# Design review of an antibody Fv against a PqqD family protein

The starting design is an antibody Fv that sits against a PqqD family protein from a Desulfobacterales bacterium, mainly through CDR-H2.

Target: MTLSDTTKVSVSDHTLTQNVRGETVMLNLDSECYFGLDKVGTRMWTVLCETESIQKAYETLKDRYDVAADVLRSDLVDFVEKMAGHGLLELHDK

Starting design: VH: EVQLQQSGAELVRPGALVKLSCKASGFSITDRFVHWVKQRPEQGLEWIGWIDPKFGMLIYDPRFRGKASITADTSSNTAYLQLSSLTSEDAAVYYCATSPPDQKRGMDYWGQGTTLTVSA VL: DIQMTQSPSSLFASLGGKVTITCKASQDISKRLAWFQHKPGKGPRLLIHYASTLAPGIPSRFSGSGSGRDYSFSISNLEPEDIATYYCLQSGDPSTFGGGTKLEIK

Computed backbone of the complex, before any changes:
């Protein structure tokens, strides 16, 4: 599936998460795999889950990262693809 | 040119905590997964987990959850393995290794290993 | 958790001969399988990934095959440097090594 800035994302109903001191622990209930995110990954995850949109996540994050716009967008796309590949996010076309 | 240099041998007491390091040179660890692998004497290899240092994403084998903690410091290009509540079963050689971020690929670069001894 | 059953646990072979090692997964792993050579005092060396693809610099006398749950690894024209322990790894998340095969020559 090709991701775009207009692709909607949501947390899988089969994923349990817990935030501990700015880091995230996740369990995929279907695969029973445990995942972790450090503070950087947790920030991306939190913003994506709140905004449910790559474009809105980019707008939220662009002032907090000292990187080029297309680098941040590429990182967000790559992150979403990895999370969806492990069944942690669901992708939706509107 | 591509190298993974691991920290030196450790001798520790039961119940202690140890942190092993794996410094990469010739590439940025943000471009690859960093794996940790355990080998006990007369035993095979056991995969512990990996970190994607770009996003701080981690996966562990369930048998090492709560025992092992993998971290990375991208500014020093170094990955770490922390082992807690040490017992004689933790005495082993620990390897770090890297792979492309692709499940079809294997671990193509390996460190030299770090020997951990747990004294009574 | 995916179990990997590697056979045999050890074997003897003659120089110039051929050996075959097998790994069986507890479920379909879709060719996410690698083979490693491990010698004492060194880190393991990747030989084959994706069931049959040779890693860079690995001689063609090493080969791998298989699909689904069943995978094989062969070494032809055995040389003294091939004395080692060999492991399969299913490279999914989480990954799992087979139990290893110790190869002795002569």
């Amino acid at each position: 599936m090709t991701l775009s800035d207009t692709t909607k994302v949501s947390v899988s109903d089969h994923t349990l998460t817990q935030n501990v001191r700015g880091e995230t622990v996740m369990l995929n209930l279907d695969s029973e795999c445990y995942f972790g995110l450090d503070k950087v990954g947790t920030r991306m995850w939190t913003v994506l889950c709140e905004t449910e949109s790559i474009q809105k996540a980019y707008e939220t994050l662009k002032d907090r990262y000292d990187v080029a716009a297309d680098v941040l967008r590429s990182d967000l796309v790559d992150f979403v693809e990895k999370m969806a590949g492990h069944g942690l996010l669901e992708l939706h076309d509107k | 040119e591509v190298q993974l240099q691991q920290s030196g041998a450790e001798l520790v007491r039961p119940g202690a905590l140890v942190k092993l390091s794996c410094k990469a040179s010739g590439f940025s660890i943000t471009d690859r997964f960093v794996h940790w692998v355990k080998q006990r004497p007369e035993q095979g290899l056991e995969w512990i987990g990996w970190i994607d240092p770009k996003f701080g994403m981690l996966i562990y084998d369930p048998r090492f959850r709560g025992k092992a903690s993998i971290t990375a410091d991208t500014s020093s290009n170094t990955a770490y393995l922390q082992l807690s509540s040490l017992t004689s079963e933790d005495a082993a050689v620990y390897y770090c290794a890297t792979s492309p971020p692709d499940q079809k690929r294997g671990m193509d670069y390996w460190g030299q290993g770090t020997t951990l001894t747990v004294s009574a | 958790d995916i179990q990997m059953t590697q056979s045999p646990s050890s074997l003897f072979a003659s120089l110039g001969g051929k050996v075959t090692i097998t790994c069986k997964a507890s479920q379909d792993i879709s060719k996410r399988l690698a083979w490693f050579q491990h010698k004492p005092g060194k880190g393991p060396r990747l030989l084959i990934h994706y069931a049959s693809t040779l890693a860079p610099g690995i001689p063609s006398r090493f080969s791998g095959s298989g699909s689904g749950r069943d995978y094989s690894f062969s070494i032809s024209n055995l040389e003294p440097e091939d004395i080692a322990t060999y492991y399969c790894l299913q490279s999914g998340d989480p990954s799992t090594f087979g139990g290893g095969t110790k190869l002795e020559i002569k």

Numbering is sequential along each chain, and binder residues are marked heavy or light. Heavy Asp52 and Lys54 form salt bridges to a helical stretch of the target, heavy Phe55 and Met57 rest on largely hydrophobic surface, and heavy Leu58 hydrogen-bonds to a target strand. All structures and outcomes here are computed, and none comes from an assay.

## Asparagine in place of light Asp93

Light Asp93, in CDR-L3, lies against target His86. The predicted verdict on asparagine is weaker binding. The mutant cannot be placed reliably, so no contacts explain the loss.

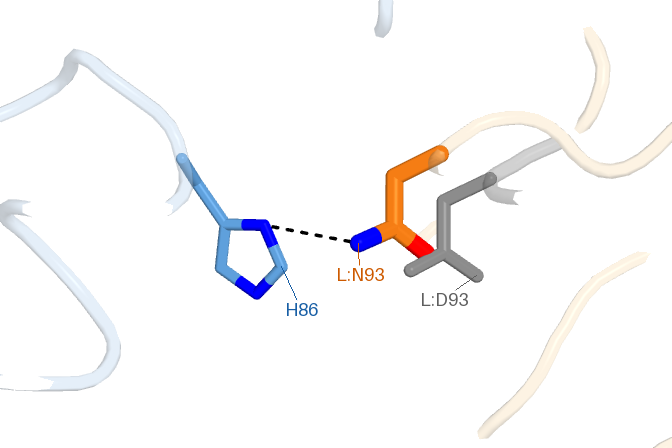
Asparagine (orange) in place of light Asp93 (gray), with target His86 (blue). Here and below, any dashes link polar atoms that lie close in one sampled model; the text counts only contacts that most of the models share.

## Phenylalanine in place of heavy Met57

Heavy Met57 touches target Phe35, Leu37, Met83 and His86, where strand meets helix. Phenylalanine strengthens predicted binding greatly. It keeps those partners and reaches target Leu88, while heavy Trp50 gains target His86 and heavy Ile59 gains target Cys33. The broad, rigid ring probably fills this hydrophobic site more completely. This mutant becomes the parent sequence.

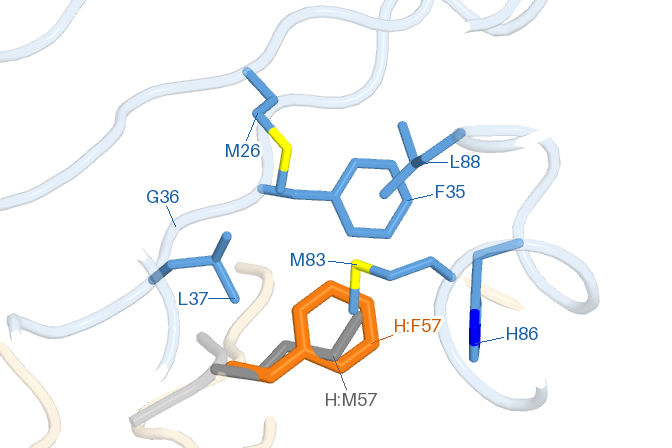
Phenylalanine in place of heavy Met57, with target Phe35, Leu37, Met83, His86 and Leu88.

## Glutamine in place of heavy Phe55

Heavy Phe55 nestles among target Met44, Asp75, Asp78, Phe79 and Lys82. The consequence of glutamine is much weaker modelled binding. It hydrogen-bonds to target Lys82 and, through the backbone, Gly41, but packs only against Phe79. Heavy Lys54 also loses its salt bridge to target Asp75. Polar bonds apparently cannot repay the lost aromatic packing.

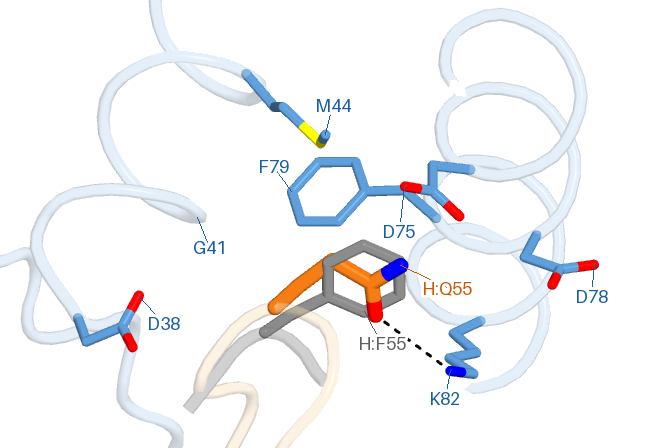
Glutamine in place of heavy Phe55, with target Gly41, Met44, Phe79 and Lys82.

## Leucine in place of heavy Met107

Heavy Met107, in CDR-H3, has no consistent contact with the target. Were the binder to take leucine, the expected result would be essentially unchanged binding. Leucine also stays out of the interface, and the parent sequence keeps methionine.

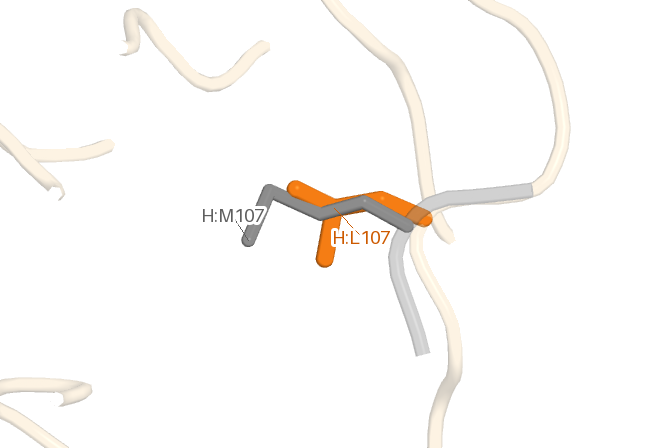
Leucine in place of heavy Met107, with no target residue near enough to draw.

## Valine in place of heavy Phe57

Heavy Phe57 contacts target Phe35, Leu37, Met83, His86 and Leu88. For valine, the computed verdict is much worse binding. No dependable pose emerges, though valine is plausibly too short to span the site.

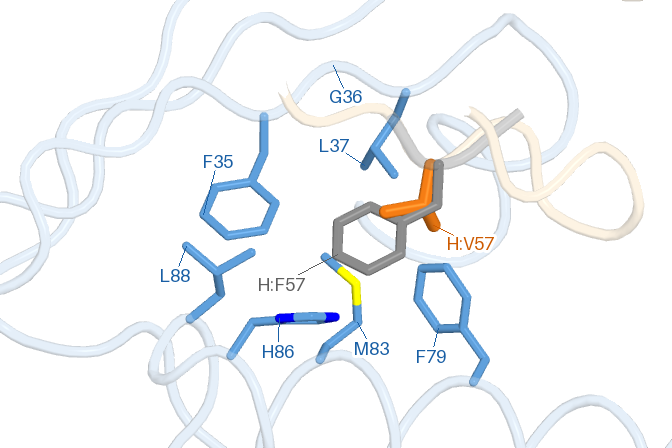
Valine in place of heavy Phe57, with target Phe35, Leu37, Met83 and His86.

## Arginine in place of heavy Lys54

Heavy Lys54 pairs with target Asp75 and Asp78. Arginine weakens predicted binding sharply. Both salt bridges survive, but its charge lies near target Lys82. Heavy Phe55 loses target Asp78 and Lys82, while heavy Phe33 picks up the latter. Repulsion and disturbed packing are the likely costs.

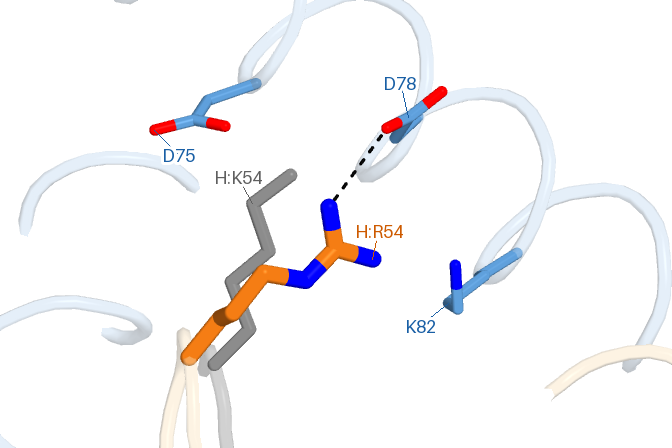
Arginine in place of heavy Lys54, with target Asp75, Asp78 and Lys82.

## Glutamate in place of heavy Gly56

Heavy Gly56 shares a backbone hydrogen bond with target Asp38. With glutamate, modelled binding worsens. The binder sits differently, and the new residue finds no lasting partner. This turn may need glycine's flexibility, or the acidic target residue may repel glutamate.

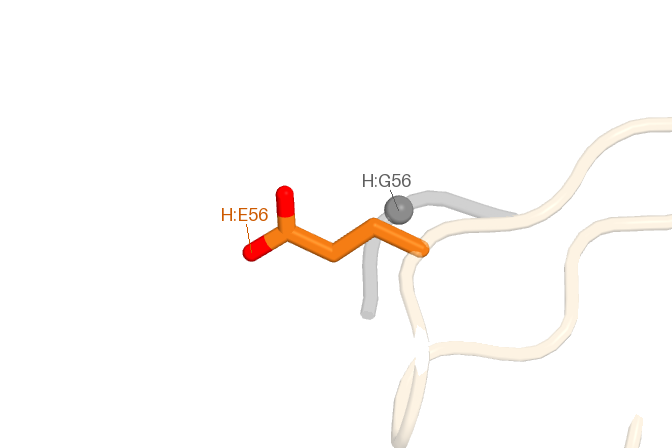
Glutamate in place of heavy Gly56, with the old binder overlaid on the new pose and no target residue near enough to draw.

## Arginine in place of heavy Gln103

Heavy Gln103, in CDR-H3, only grazes target His86. Taking on arginine would bring a large predicted loss of binding. The pose changes, and arginine forms a salt bridge with target Asp66, outside the original site. That pairing seems a poor exchange for the earlier arrangement.

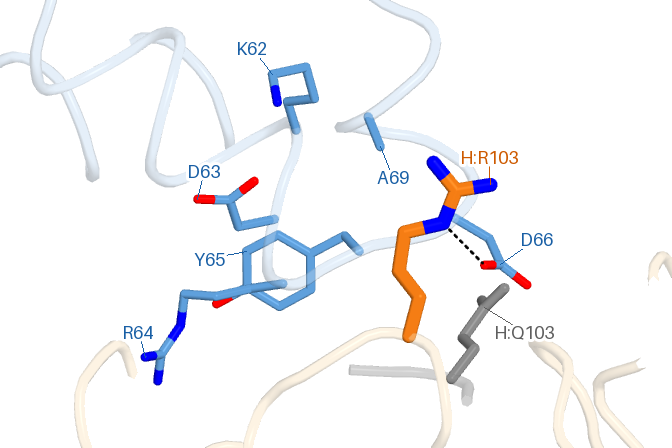
Arginine in place of heavy Gln103, with the old binder overlaid on the new pose beside target Asp63, Tyr65 and Asp66.

## Isoleucine in place of heavy Phe57

Heavy Phe57 reaches from target Phe35 and Leu37 across to Met83, His86 and Leu88. The verdict on isoleucine is far weaker predicted binding. It touches target Leu37, Phe79, Lys82 and Met83 but gives up Phe35, His86 and Leu88. Hydrophobicity alone appears insufficient without the ring's reach and flat face.

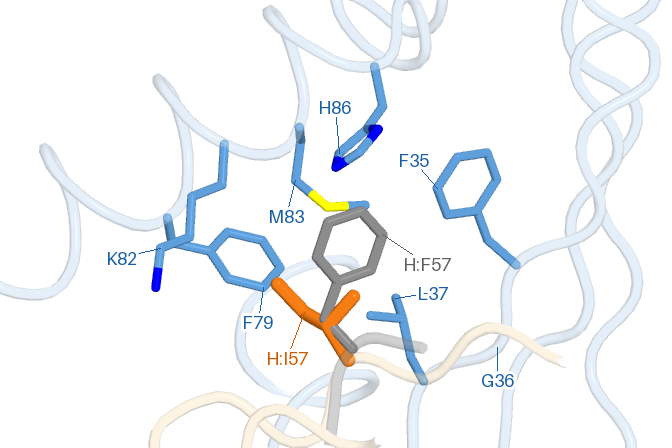
Isoleucine in place of heavy Phe57, with target Leu37, Phe79, Lys82 and Met83.

## Lysine in place of heavy Asp52

Heavy Asp52 forms a salt bridge with target Lys82. Lysine weakens computed binding severely. The mutant's placement is uncertain, but reversing the charge presumably turns attraction into repulsion.

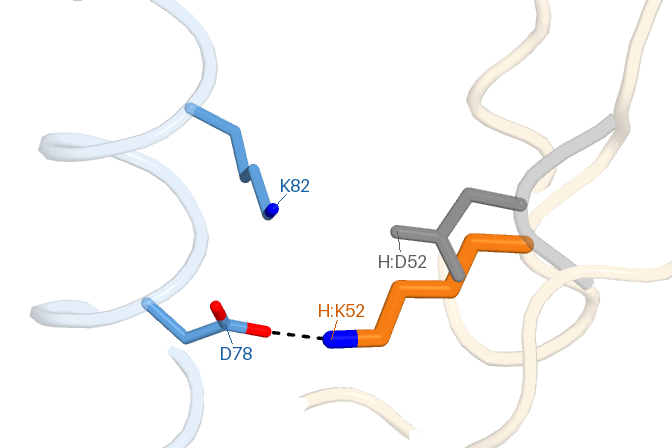
Lysine in place of heavy Asp52, with target Asp78 and Lys82.

## Tryptophan in place of heavy Leu58

Heavy Leu58 covers target Gly36 and hydrogen-bonds to it, backbone to backbone. The consequence of tryptophan is improved predicted binding. Both interactions persist, and the indole adds target Phe35. Glycine's lack of a side chain probably leaves room for a broad ring to lie along the strand. This substitution joins the parent sequence.

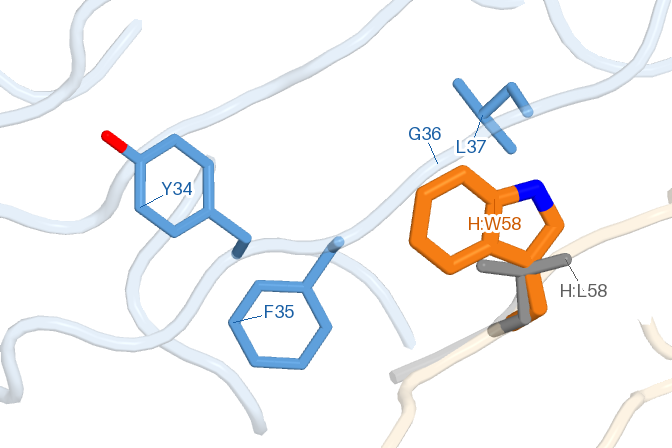
Tryptophan in place of heavy Leu58, with target Tyr34, Phe35, Gly36 and Leu37.

## Glycine in place of heavy Ile59

Heavy Ile59 leans on target Cys33 and Phe35. Were the binder to take glycine, the expected result would be better binding. Glycine only brushes target Tyr34 and Phe35, but heavy Trp50 now meets target Phe35, and heavy Phe33 and Asp52 pack against target Lys82. Heavy Lys54 loses its packing against target Asp75 but keeps the salt bridge. Removing bulk may let the neighbours settle closer. The parent sequence takes this substitution too.

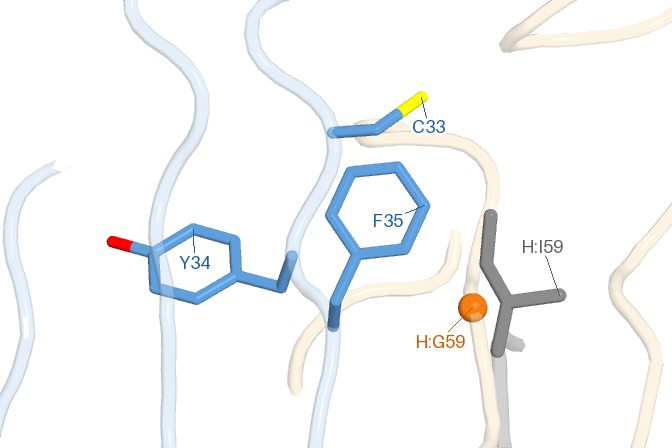
Glycine in place of heavy Ile59, with target Cys33, Tyr34 and Phe35.

## Tyrosine in place of heavy Phe33

Heavy Phe33, in CDR-H1, rests against target Lys82. The modelled verdict on tyrosine is about the same binding. It keeps that contact and adds packing and a hydrogen bond with target His86, perhaps offset by the cost of stripping water from the hydroxyl. Phenylalanine stays.

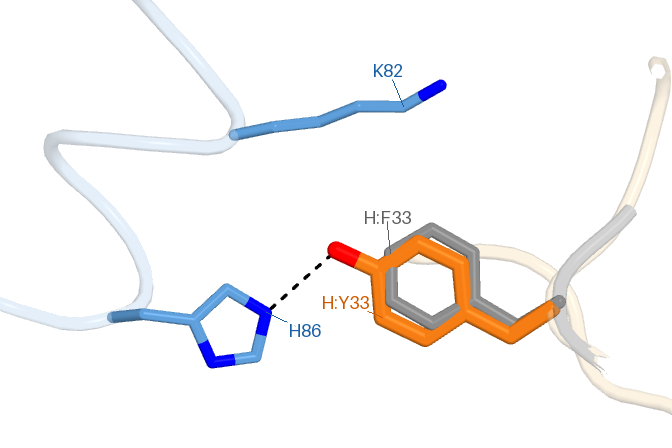
Tyrosine in place of heavy Phe33, with target Lys82 and His86.

## Glutamine in place of heavy Phe57

Heavy Phe57 now touches target Lys82 as well as Phe35, Leu37, Met83, His86 and Leu88. Glutamine weakens predicted binding greatly. There is no trustworthy pose to inspect, but a polar amide probably suits this mostly nonpolar site poorly.

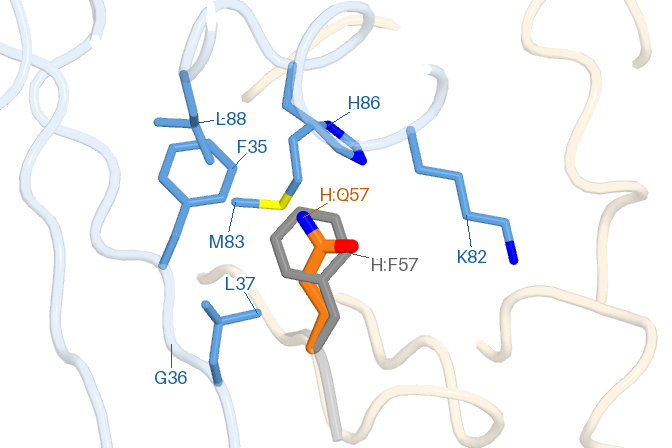
Glutamine in place of heavy Phe57, with target Phe35, Leu37, Met83 and Leu88.

## Lysine in place of heavy Phe55

Heavy Phe55 still lies among target Met44, Asp75, Asp78, Phe79 and Lys82. With lysine, computed binding falls steeply. A salt bridge to target Asp75 replaces the ring's packing. Heavy Lys54 loses its bridge to target Asp78, and heavy Phe57 and Pro101 lose target Lys82, although light Asp93 gains target Cys33. As with glutamine, a polar interaction seems unable to stand in for the ring.

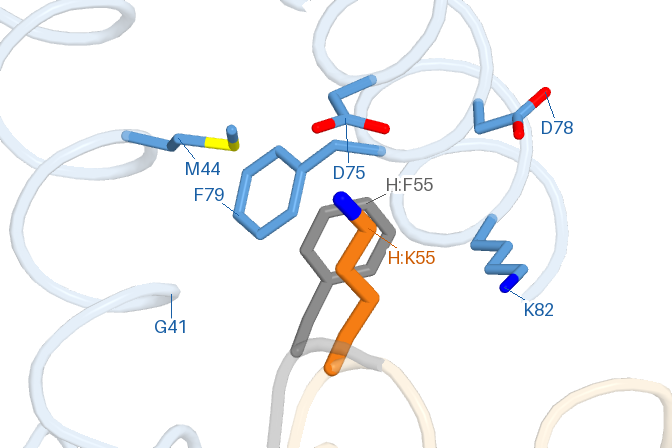
Lysine in place of heavy Phe55, with target Met44, Asp75, Asp78 and Phe79.

## Arginine in place of light Asp93

Light Asp93 now contacts target Phe35 and His86, hydrogen-bonding to the histidine. Taking on arginine would cause a large loss of predicted binding. It still touches target His86 but loses the hydrogen bond and Phe35, and heavy Pro62 parts from target Glu32. Together with the asparagine result, this suggests a preference for a small, negatively charged side chain.

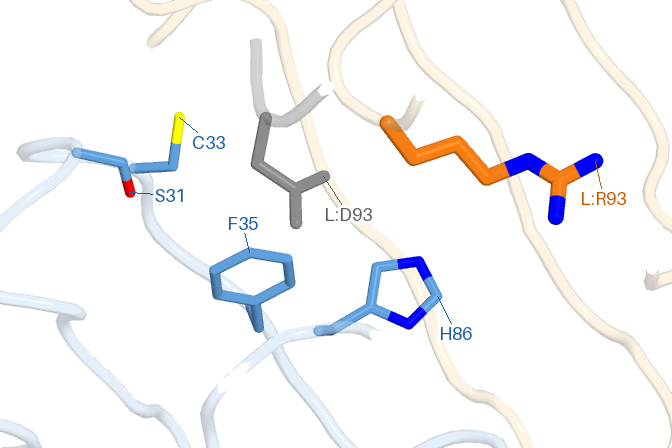
Arginine in place of light Asp93, with target Ser31, Cys33, Phe35 and His86.

## The resulting design

The best design carries phenylalanine in place of heavy Met57, tryptophan in place of heavy Leu58 and glycine in place of heavy Ile59. Its interface is modelled with confidence, and it is predicted to bind far better than the starting design.

Final design: VH: EVQLQQSGAELVRPGALVKLSCKASGFSITDRFVHWVKQRPEQGLEWIGWIDPKFGFWGYDPRFRGKASITADTSSNTAYLQLSSLTSEDAAVYYCATSPPDQKRGMDYWGQGTTLTVSA VL: DIQMTQSPSSLFASLGGKVTITCKASQDISKRLAWFQHKPGKGPRLLIHYASTLAPGIPSRFSGSGSGRDYSFSISNLEPEDIATYYCLQSGDPSTFGGGTKLEIK

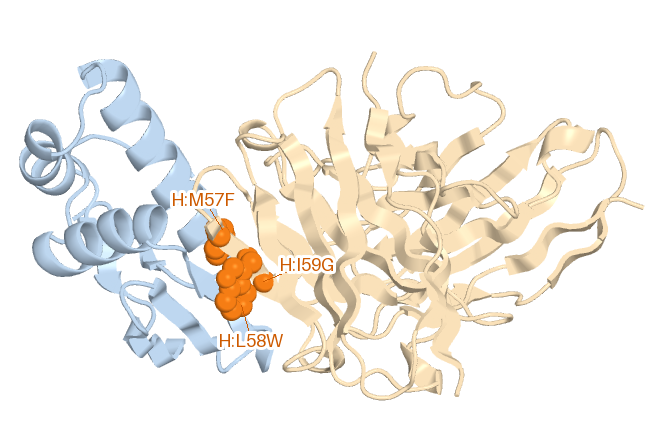
The whole final complex, with the target pale blue, the binder pale orange and the substituted side chains as orange spheres.

## What this target wants

The predictions favor an interface carried by CDR-H2, with phenylalanine at heavy 55 against target Met44 and Phe79, and another at heavy 57 between strand and helix. Along the strand, they favor a broad ring at heavy 58, with its backbone bond to target Gly36 intact, and glycine at heavy 56 and 59. Around this core, they prefer aspartate at heavy 52 for target Lys82, lysine at heavy 54 for target Asp75 and Asp78, and aspartate at light 93 for target His86.

They argue against polar replacements for either phenylalanine, smaller branched residues at heavy 57, glutamate at heavy 56, lysine at heavy 52, and arginine at heavy 54, heavy 103 or light 93. In these models, a new hydrogen bond or salt bridge is not worth giving up aromatic packing.